Client: What surface of the target does the binder cover?

Consultant: The target is an HTH hxlR-type domain-containing protein from an unclassified Phenylobacterium. The binder, a nanobody, lies mainly across its strands and an adjoining loop, a mix of charged and hydrophobic side chains, and reaches a nearby helix.

Client: Here are the sequences, each numbered sequentially rather than by an antibody scheme.

Target: MRWGDLAADDCPIARVQSVIGDRWTALILRDALRGVTRFDGFHARLACSRMMVSKRLAHLVECGVLEQRPYQFNPVRYDYLPTERGRALGPILKMMAQWGEAWMPKASQA

Starting binder: QVQLVETGGGLVQAGGSLRLSCAASGNISSMDNMGWYRQAPGKQRELVAAILKDGSTGYADSVQGRFTISRDNAKNAVYLQMNSLTPEDTAVYFCNARNGNEDYGNYYADYWGQGTQVTVSS

The two are predicted to dock like this:
Amino acid sequence: MRWGDLAADDCPIARVQSVIGDRWTALILRDALRGVTRFDGFHARLACSRMMVSKRLAHLVECGVLEQRPYQFNPVRYDYLPTERGRALGPILKMMAQWGEAWMPKASQA
Amino acid sequence: QVQLVETGGGLVQAGGSLRLSCAASGNISSMDNMGWYRQAPGKQRELVAAILKDGSTGYADSVQGRFTISRDNAKNAVYLQMNSLTPEDTAVYFCNARNGNEDYGNYYADYWGQGTQVTVSS
């Protein structure tokens, strides 16, 4: 796509957008960093289709943020675990959470 | 705690063979699934072969029929026999061990060796 050049953009924020810059991907990564490893675990936590979860997991693997570990063959099934690169995104997600708590607080949390 | 040390890498001509060894130390009973991964310069680390707790094995398409994974529980070792090597097999090869315990909802144990270089010349 024309935004497929984001990974090669001069701006480093744009390059990060090529990894996590959609509605679902940062949330999948959040859950992976919290220890969710299996497809059904990711899907159960999101209000998106199974196909969308599948595409986002594949995207994160392609970007080197997650790695697959087989836990079954015939058919093959994978755990998805954060890499060193993926864990390095953790502080960024933490800052997003801090900003959200400060500027977008939940009105009904009681 | 588990430590993994790979050996057996080196330089080999195309068509040749190498056998990689991974010696594990520590609590081996916590390592149910083991495998070999490789990383070529500028590429992501990829699965090469895995051997699971139940003894089943799986291979990347690119190595199927040429590579064989095995393990020796008495020696706490896992092996990768690599035959019919091509320059495209050139990479750092990593041993991986992982607990297959399914009660880890928010936890996982994932151990890596330091890697051994395999270079296949034409």
């Amino acid at each position: 796509m024309r935004w497929g050049d984001l990974a090669a953009d001069d701006c480093p924020i744009a390059r990060v957008q090529s990894v996590i810059g959609d509605r679902w991907t940062a949330l999948i990564l959040r859950d992976a960093l919290r220890g969710v490893t299996r497809f059904d675990g990711f899907h159960a936590r999101l209000a998106c289709s199974r196909m969308m979860v599948s595409k986002r997991l594949a995207h994160l693997v392609e970007c080197g943020v997650l790695e697959q570990r087989p836990y079954q063959f015939n058919p093959v099934r994978y755990d998805y675990l954060p890499t060193e690169r993926g864990r390095a995104l953790g502080p960024i997600l933490k800052m997003m959470a801090q900003w959200g708590e400060a500027w977008m607080p939940k009105a009904s949390q009681a | 705690q588990v430590q993994l040390v790979e050996t057996g890498g080196g330089l080999v001509q195309a068509g040749g063979s190498l056998r990689l060894s991974c010696a594990a130390s520590g609590n081996i009973s916590s390592m149910d699934n083991m495998g070999w991964y490789r990383q070529a310069p500028g590429k992501q680390r990829e699965l090469v072969a895995a051997i699971l707790k139940d003894g089943s094995t799986g291979y990347a398409d690119s190595v199927q029929g040429r590579f064989t994974i095995s393990r020796d529980n008495a020696k706490n070792a896992v092996y990768l026999q690599m035959n019919s090597l091509t320059p495209e097999d050139t990479a750092v090869y990593f041993c991986n061990a992982r607990n297959g315990n399914e009660d880890y909802g928010n936890y996982y144990a994932d151990y890596w060796g330091q890697g051994t270089q395999v270079t296949v010349s034409s």

How does the binder sit at first?

Consultant: Its framework residues Y37 and W112 rest against target R69, L47 against P70, and R45 forms a salt bridge with E67. CDR2 covers target Q72 and F73, while CDR3 meets R69, D79 and L81. None of these binders has been made or assayed, so all structures and binding effects are computed.

Client: What does the binder mutation R98K do?

Consultant: It is predicted to leave binding about the same. In CDR3, R98 lies against target R69, D79 and L81 and forms a salt bridge with D79, whereas lysine holds no lasting contact. Arginine's contacts therefore seem dispensable. The starting binder remains the best design so far.

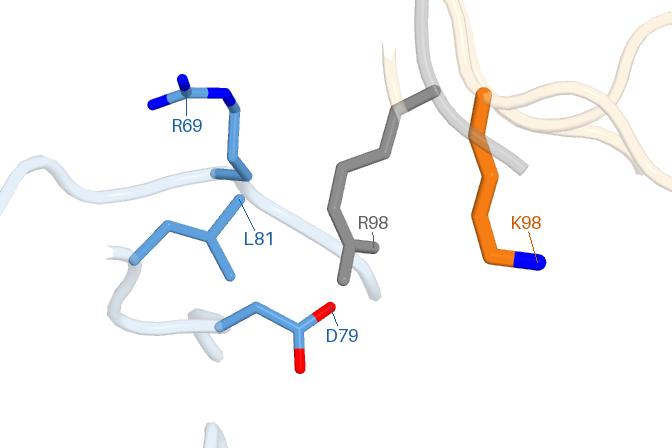
R98K beside target R69, D79 and L81, with the old side chain gray, the new one orange and target residues blue. Dashes in these pictures mark polar contacts in a single prediction; only those that persist from model to model count as bonds in the text.

Client: And N96D, at the base of CDR3?

Consultant: That is predicted to diminish binding, so it is dropped. N96 only grazes target R69. An acid might seem a natural partner for that arginine, but the candidate has no reliable bound pose to inspect.

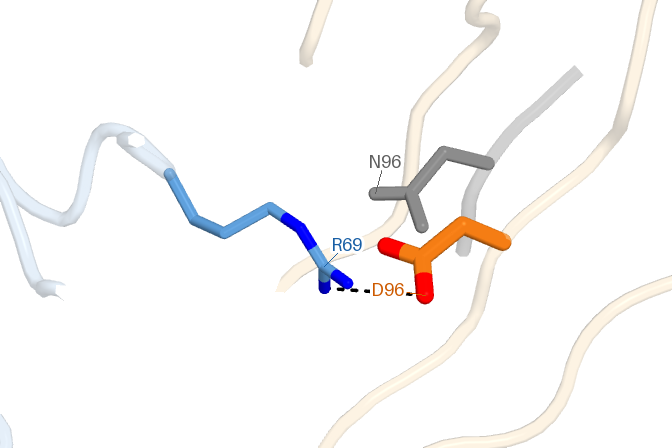
N96D near target R69.

Client: How about S56L in CDR2?

Consultant: This mutation is predicted to diminish binding. Serine brushes target F73, and leucine could in principle pack against the ring, but the complex becomes too uncertain to show what happens. S56 stays.

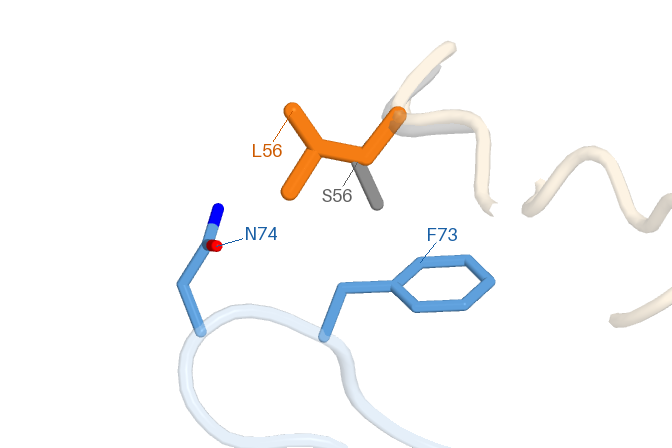
S56L with target F73 and N74.

Client: What about E102D in CDR3?

Consultant: Little change in binding is predicted. Glutamate has no persistent target contact, and the shorter aspartate just skims target R38. The charge is the same and the contact marginal, so E102 is retained.

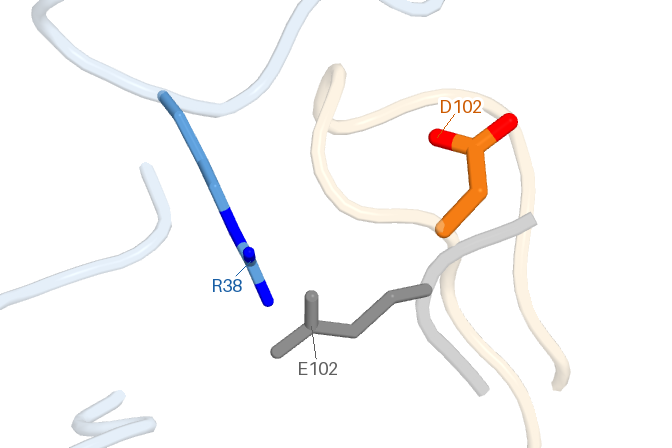
E102D near target R38.

Client: Suppose the candidate carries D110Y.

Consultant: Binding is predicted to diminish. D110, in CDR3, forms a salt bridge with target R69 and leans on L81. Tyrosine removes the charge and adds bulk, either of which could matter, though no dependable pose emerges. D110 stays.

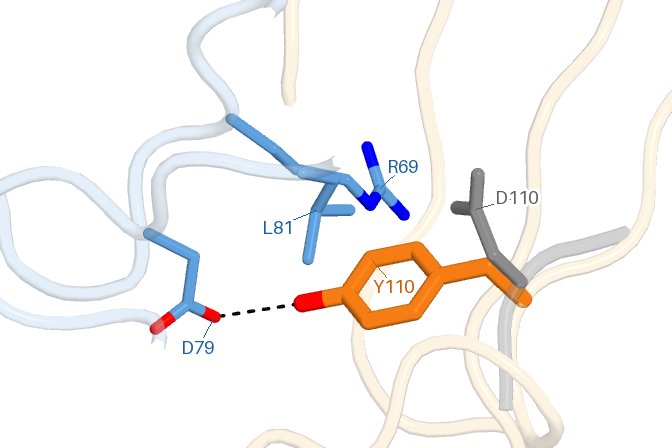
D110Y with target R69, D79 and L81.

Client: What happens with N96Q?

Consultant: It is predicted to diminish binding and is set aside. Glutamine keeps the amide that asparagine holds near target R69 and adds one methylene, yet the binder can no longer be placed with confidence. Size may matter here as well as charge.

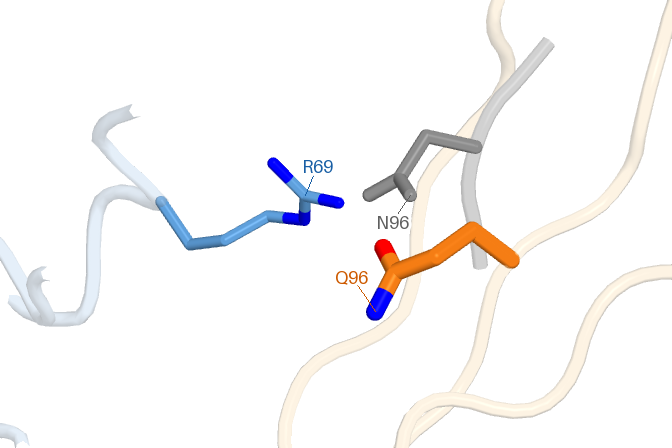
N96Q near target R69.

Client: And L52M in CDR2?

Consultant: Methionine there is predicted to diminish binding. L52 sits against target Q72 and F73, while the candidate's pose is unresolved. A branched, less flexible side chain may suit this loop better, so leucine stays.

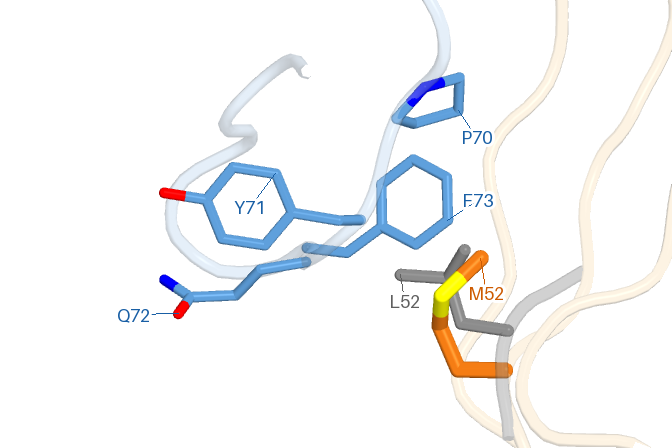
L52M with target P70, Y71, Q72 and F73.

Client: What does Y104E do in CDR3?

Consultant: It is predicted to boost binding, making this the best design so far. Tyrosine only brushes target T37, R38 and D79, and glutamate makes no stable contact at all. The contacts don't explain the gain; a changed loop shape or longer-range attraction to the target's arginines is possible.

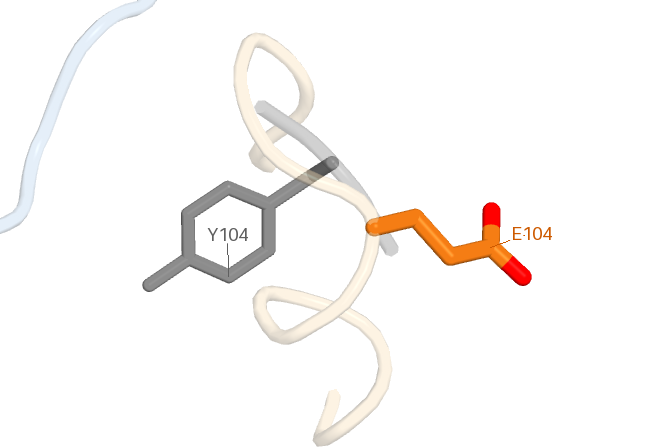
Y104E, with the old binder laid onto the new pose and no target residue close enough to draw.

Client: With Y104E in place, what about G58M?

Consultant: That is predicted to diminish binding sharply, and it is discarded. G58, in CDR2, lightly touches target F73. Methionine gives no trustworthy pose, perhaps because there is little room for a side chain.

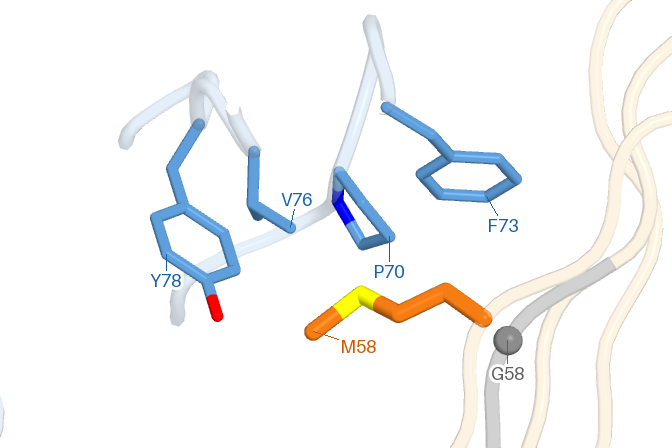
G58M with target P70, F73, V76 and Y78.

Client: How does R98Y fare?

Consultant: This mutation is predicted to boost binding, and it joins Y104E in the best design so far. Like arginine, tyrosine packs against target R69, D79 and L81, but a hydrogen bond to D79 replaces the salt bridge. Elsewhere, binder Y37 gains a hydrogen bond to the backbone of target Q68, and binder E102 settles against target R38. Lysine's earlier result suggests that merely losing arginine is not enough. The ring probably fills this site without putting a positive charge beside R69.

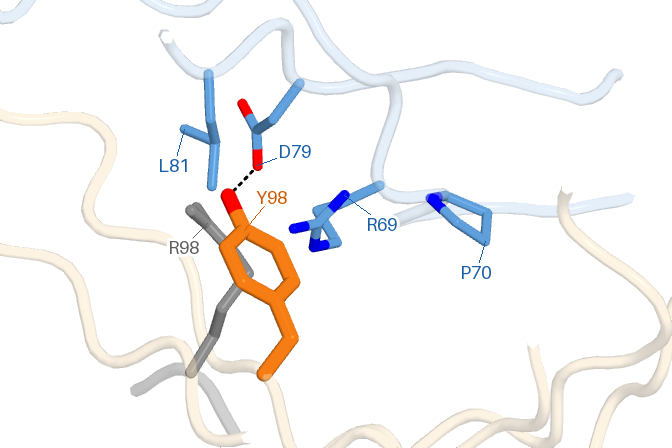
R98Y with target R69, P70, D79 and L81.

Client: And G58R on that design?

Consultant: Binding is predicted to diminish greatly. Glycine's light touch on target F73 gives way to an uncertain pose, as with methionine. Long side chains seem hard to accommodate, charged or not, and G58 stays.

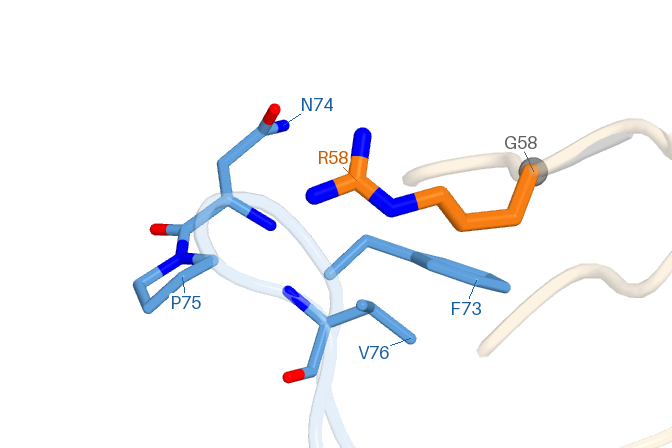
G58R laid onto the earlier design's pose, with target F73, N74, P75 and V76.

Client: What about N33S in CDR1?

Consultant: Serine is predicted to boost binding, so the best design so far becomes N33S/R98Y/Y104E. Asparagine grazes target P70 and Y71, serine only P70, and binder Q44 loses a hydrogen bond to the backbone of target V61. Those losses don't account for an improvement, though a smaller residue may let its neighbors seat more comfortably.

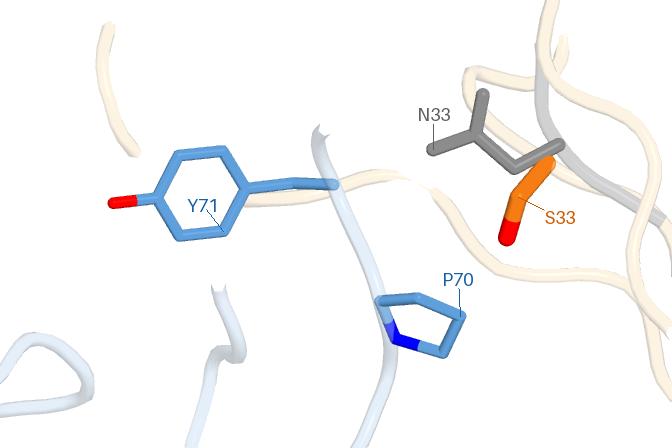
N33S with target P70 and Y71.

Client: What does N96G do?

Consultant: It is predicted to diminish binding severely and is not kept. Asparagine's faint contact with target R69 disappears. That seems too small a loss for such an effect, so N96 may instead help shape the base of CDR3.

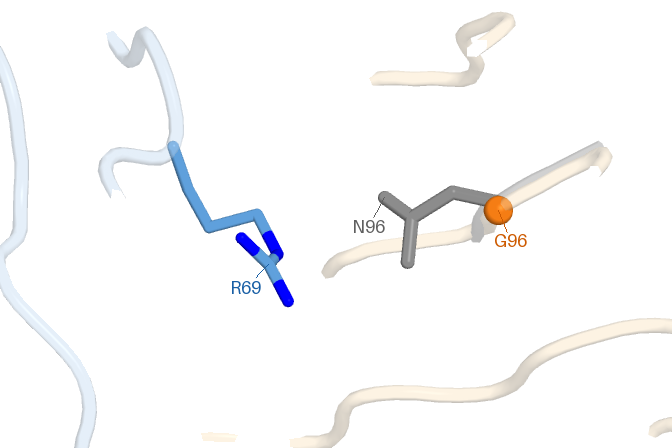
N96G near target R69.

Client: And G100N, also in CDR3?

Consultant: Predicted binding holds about level. Glycine skims target D79, whereas asparagine hydrogen-bonds to T37 and D79, and binder N106 comes to rest on target G35. New polar contacts may only repay the cost of shedding water. The mutation is not carried forward.

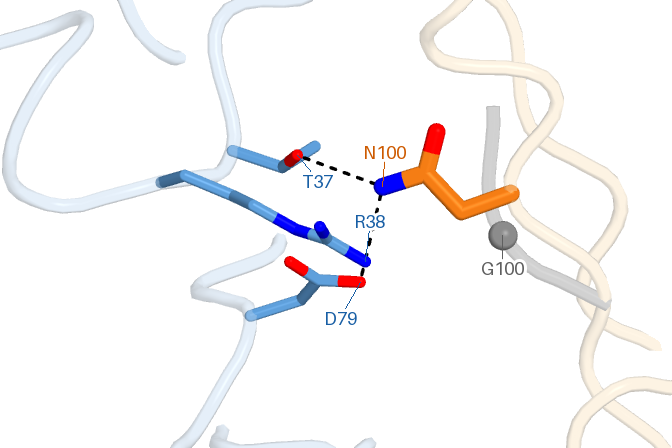
G100N with target T37, R38 and D79.

Client: How about D110E?

Consultant: This one is predicted to diminish binding, so D110 remains. Glutamate preserves the salt bridge with target R69 but loses the packing against L81. Taken with the tyrosine result, this suggests the site needs both the charge and aspartate's compact fit.

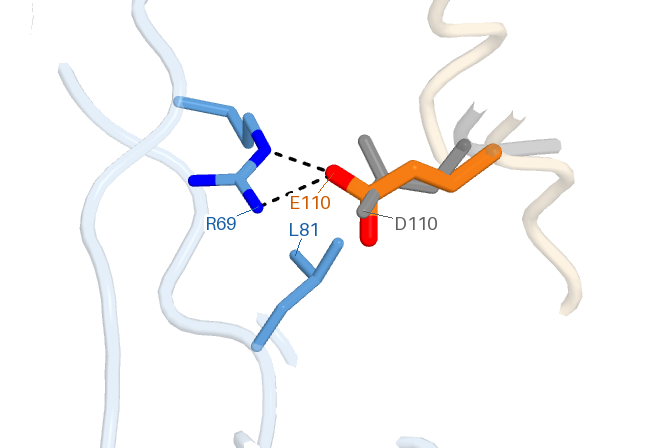
D110E with target R69 and L81.

Client: What happens with Y107P?

Consultant: No real shift in binding is predicted. Neither tyrosine nor proline holds on to the target, and this part of CDR3 apparently tolerates a more constrained backbone. The best design so far keeps Y107.

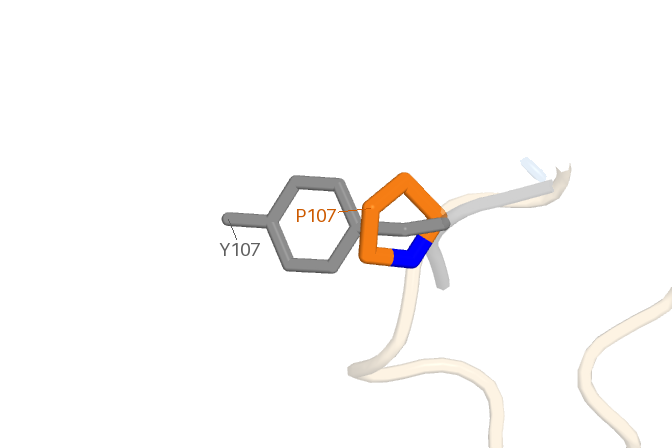
Y107P, with no target residue close enough to draw.

Client: What does N96D do on the N33S/R98Y/Y104E background?

Consultant: Here it is predicted to diminish binding steeply, and it is again dropped. Aspartate turns asparagine's glancing contact with target R69 into a salt bridge, so the contacts don't explain the loss. With glutamine and glycine also disfavored, asparagine's particular size and neutral amide may be what the local structure needs.

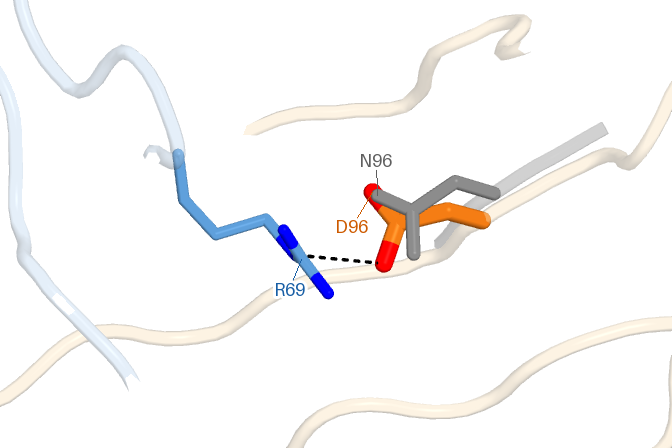
N96D near target R69, on the N33S/R98Y/Y104E background.

Client: And G58P?

Consultant: Proline is predicted to diminish binding heavily. It loses glycine's slight contact with target F73, even as binder L52 gains packing on target P70 and binder S56 on F73. All the replacements tried here would fit a need for glycine's small size or backbone freedom, so G58 stays.

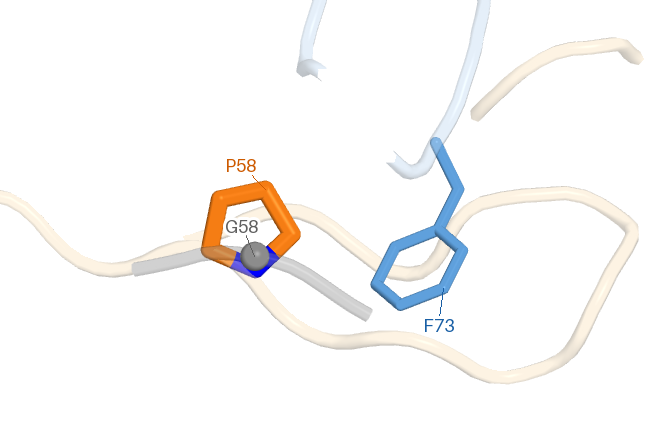
G58P near target F73.

Client: What about N106Q in CDR3?

Consultant: Binding is predicted to be essentially unchanged. Asparagine brushes target R34 and G35, and glutamine only G35. These peripheral contacts seem to count for little, and N106 is retained.

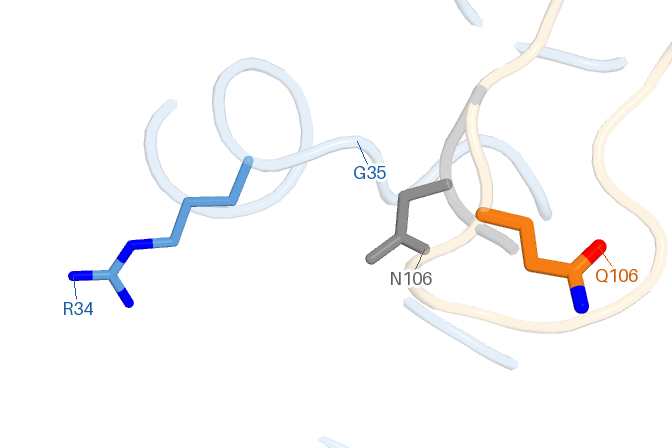
N106Q with target R34 and G35.

Client: Where does that leave the design?

Consultant: The overall best is N33S/R98Y/Y104E, predicted to bind far better than the starting binder, with moderate confidence in the modelled interface.

Its sequence is: QVQLVETGGGLVQAGGSLRLSCAASGNISSMDSMGWYRQAPGKQRELVAAILKDGSTGYADSVQGRFTISRDNAKNAVYLQMNSLTPEDTAVYFCNAYNGNEDEGNYYADYWGQGTQVTVSS

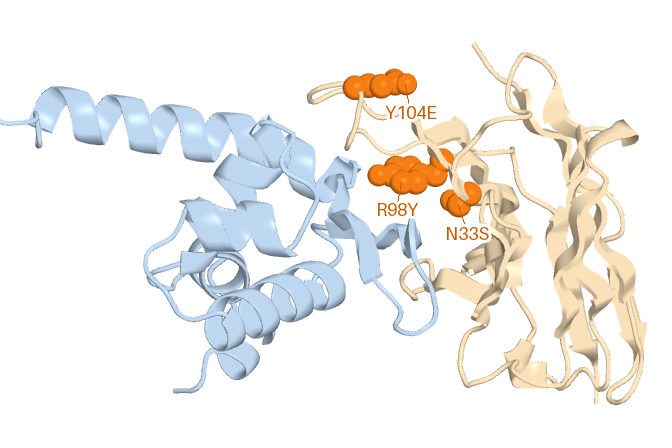
The whole final complex, with the target pale blue, the binder pale orange and side chains that differ from the start as orange spheres.

Client: What does this target want from a binder?

Consultant: The predictions favor a close fit around target R69, D79 and L81. Binder position 98 does best with tyrosine, which packs against them and hydrogen-bonds to D79. Position 110 favors a short acid, aspartate, pairing with R69 while touching L81. Binder W112 and Y108 add aromatic packing on R69 and L81, respectively.

Along target P70 to F73, the modelled interface uses nonpolar binder residues L47, A50 and L52, with leucine preferred to methionine at 52. Binder Y37 and Q44 hydrogen-bond to the target backbone, R45 pairs with target E67, and N101 hydrogen-bonds to target G35 and T37. Of these, only position 52 is probed by mutation.

At the binder's margins, the predictions favor serine at 33 and glutamate at 104, for reasons the contacts leave open, and tolerate the changes tried at 100, 102, 106 and 107. They argue against replacing G58 or N96, putting leucine at 56 or enlarging D110. They also caution against judging by contacts alone: an added salt bridge or hydrogen bond need not improve predicted binding, and a residue that scarcely meets the target can be among the hardest to replace.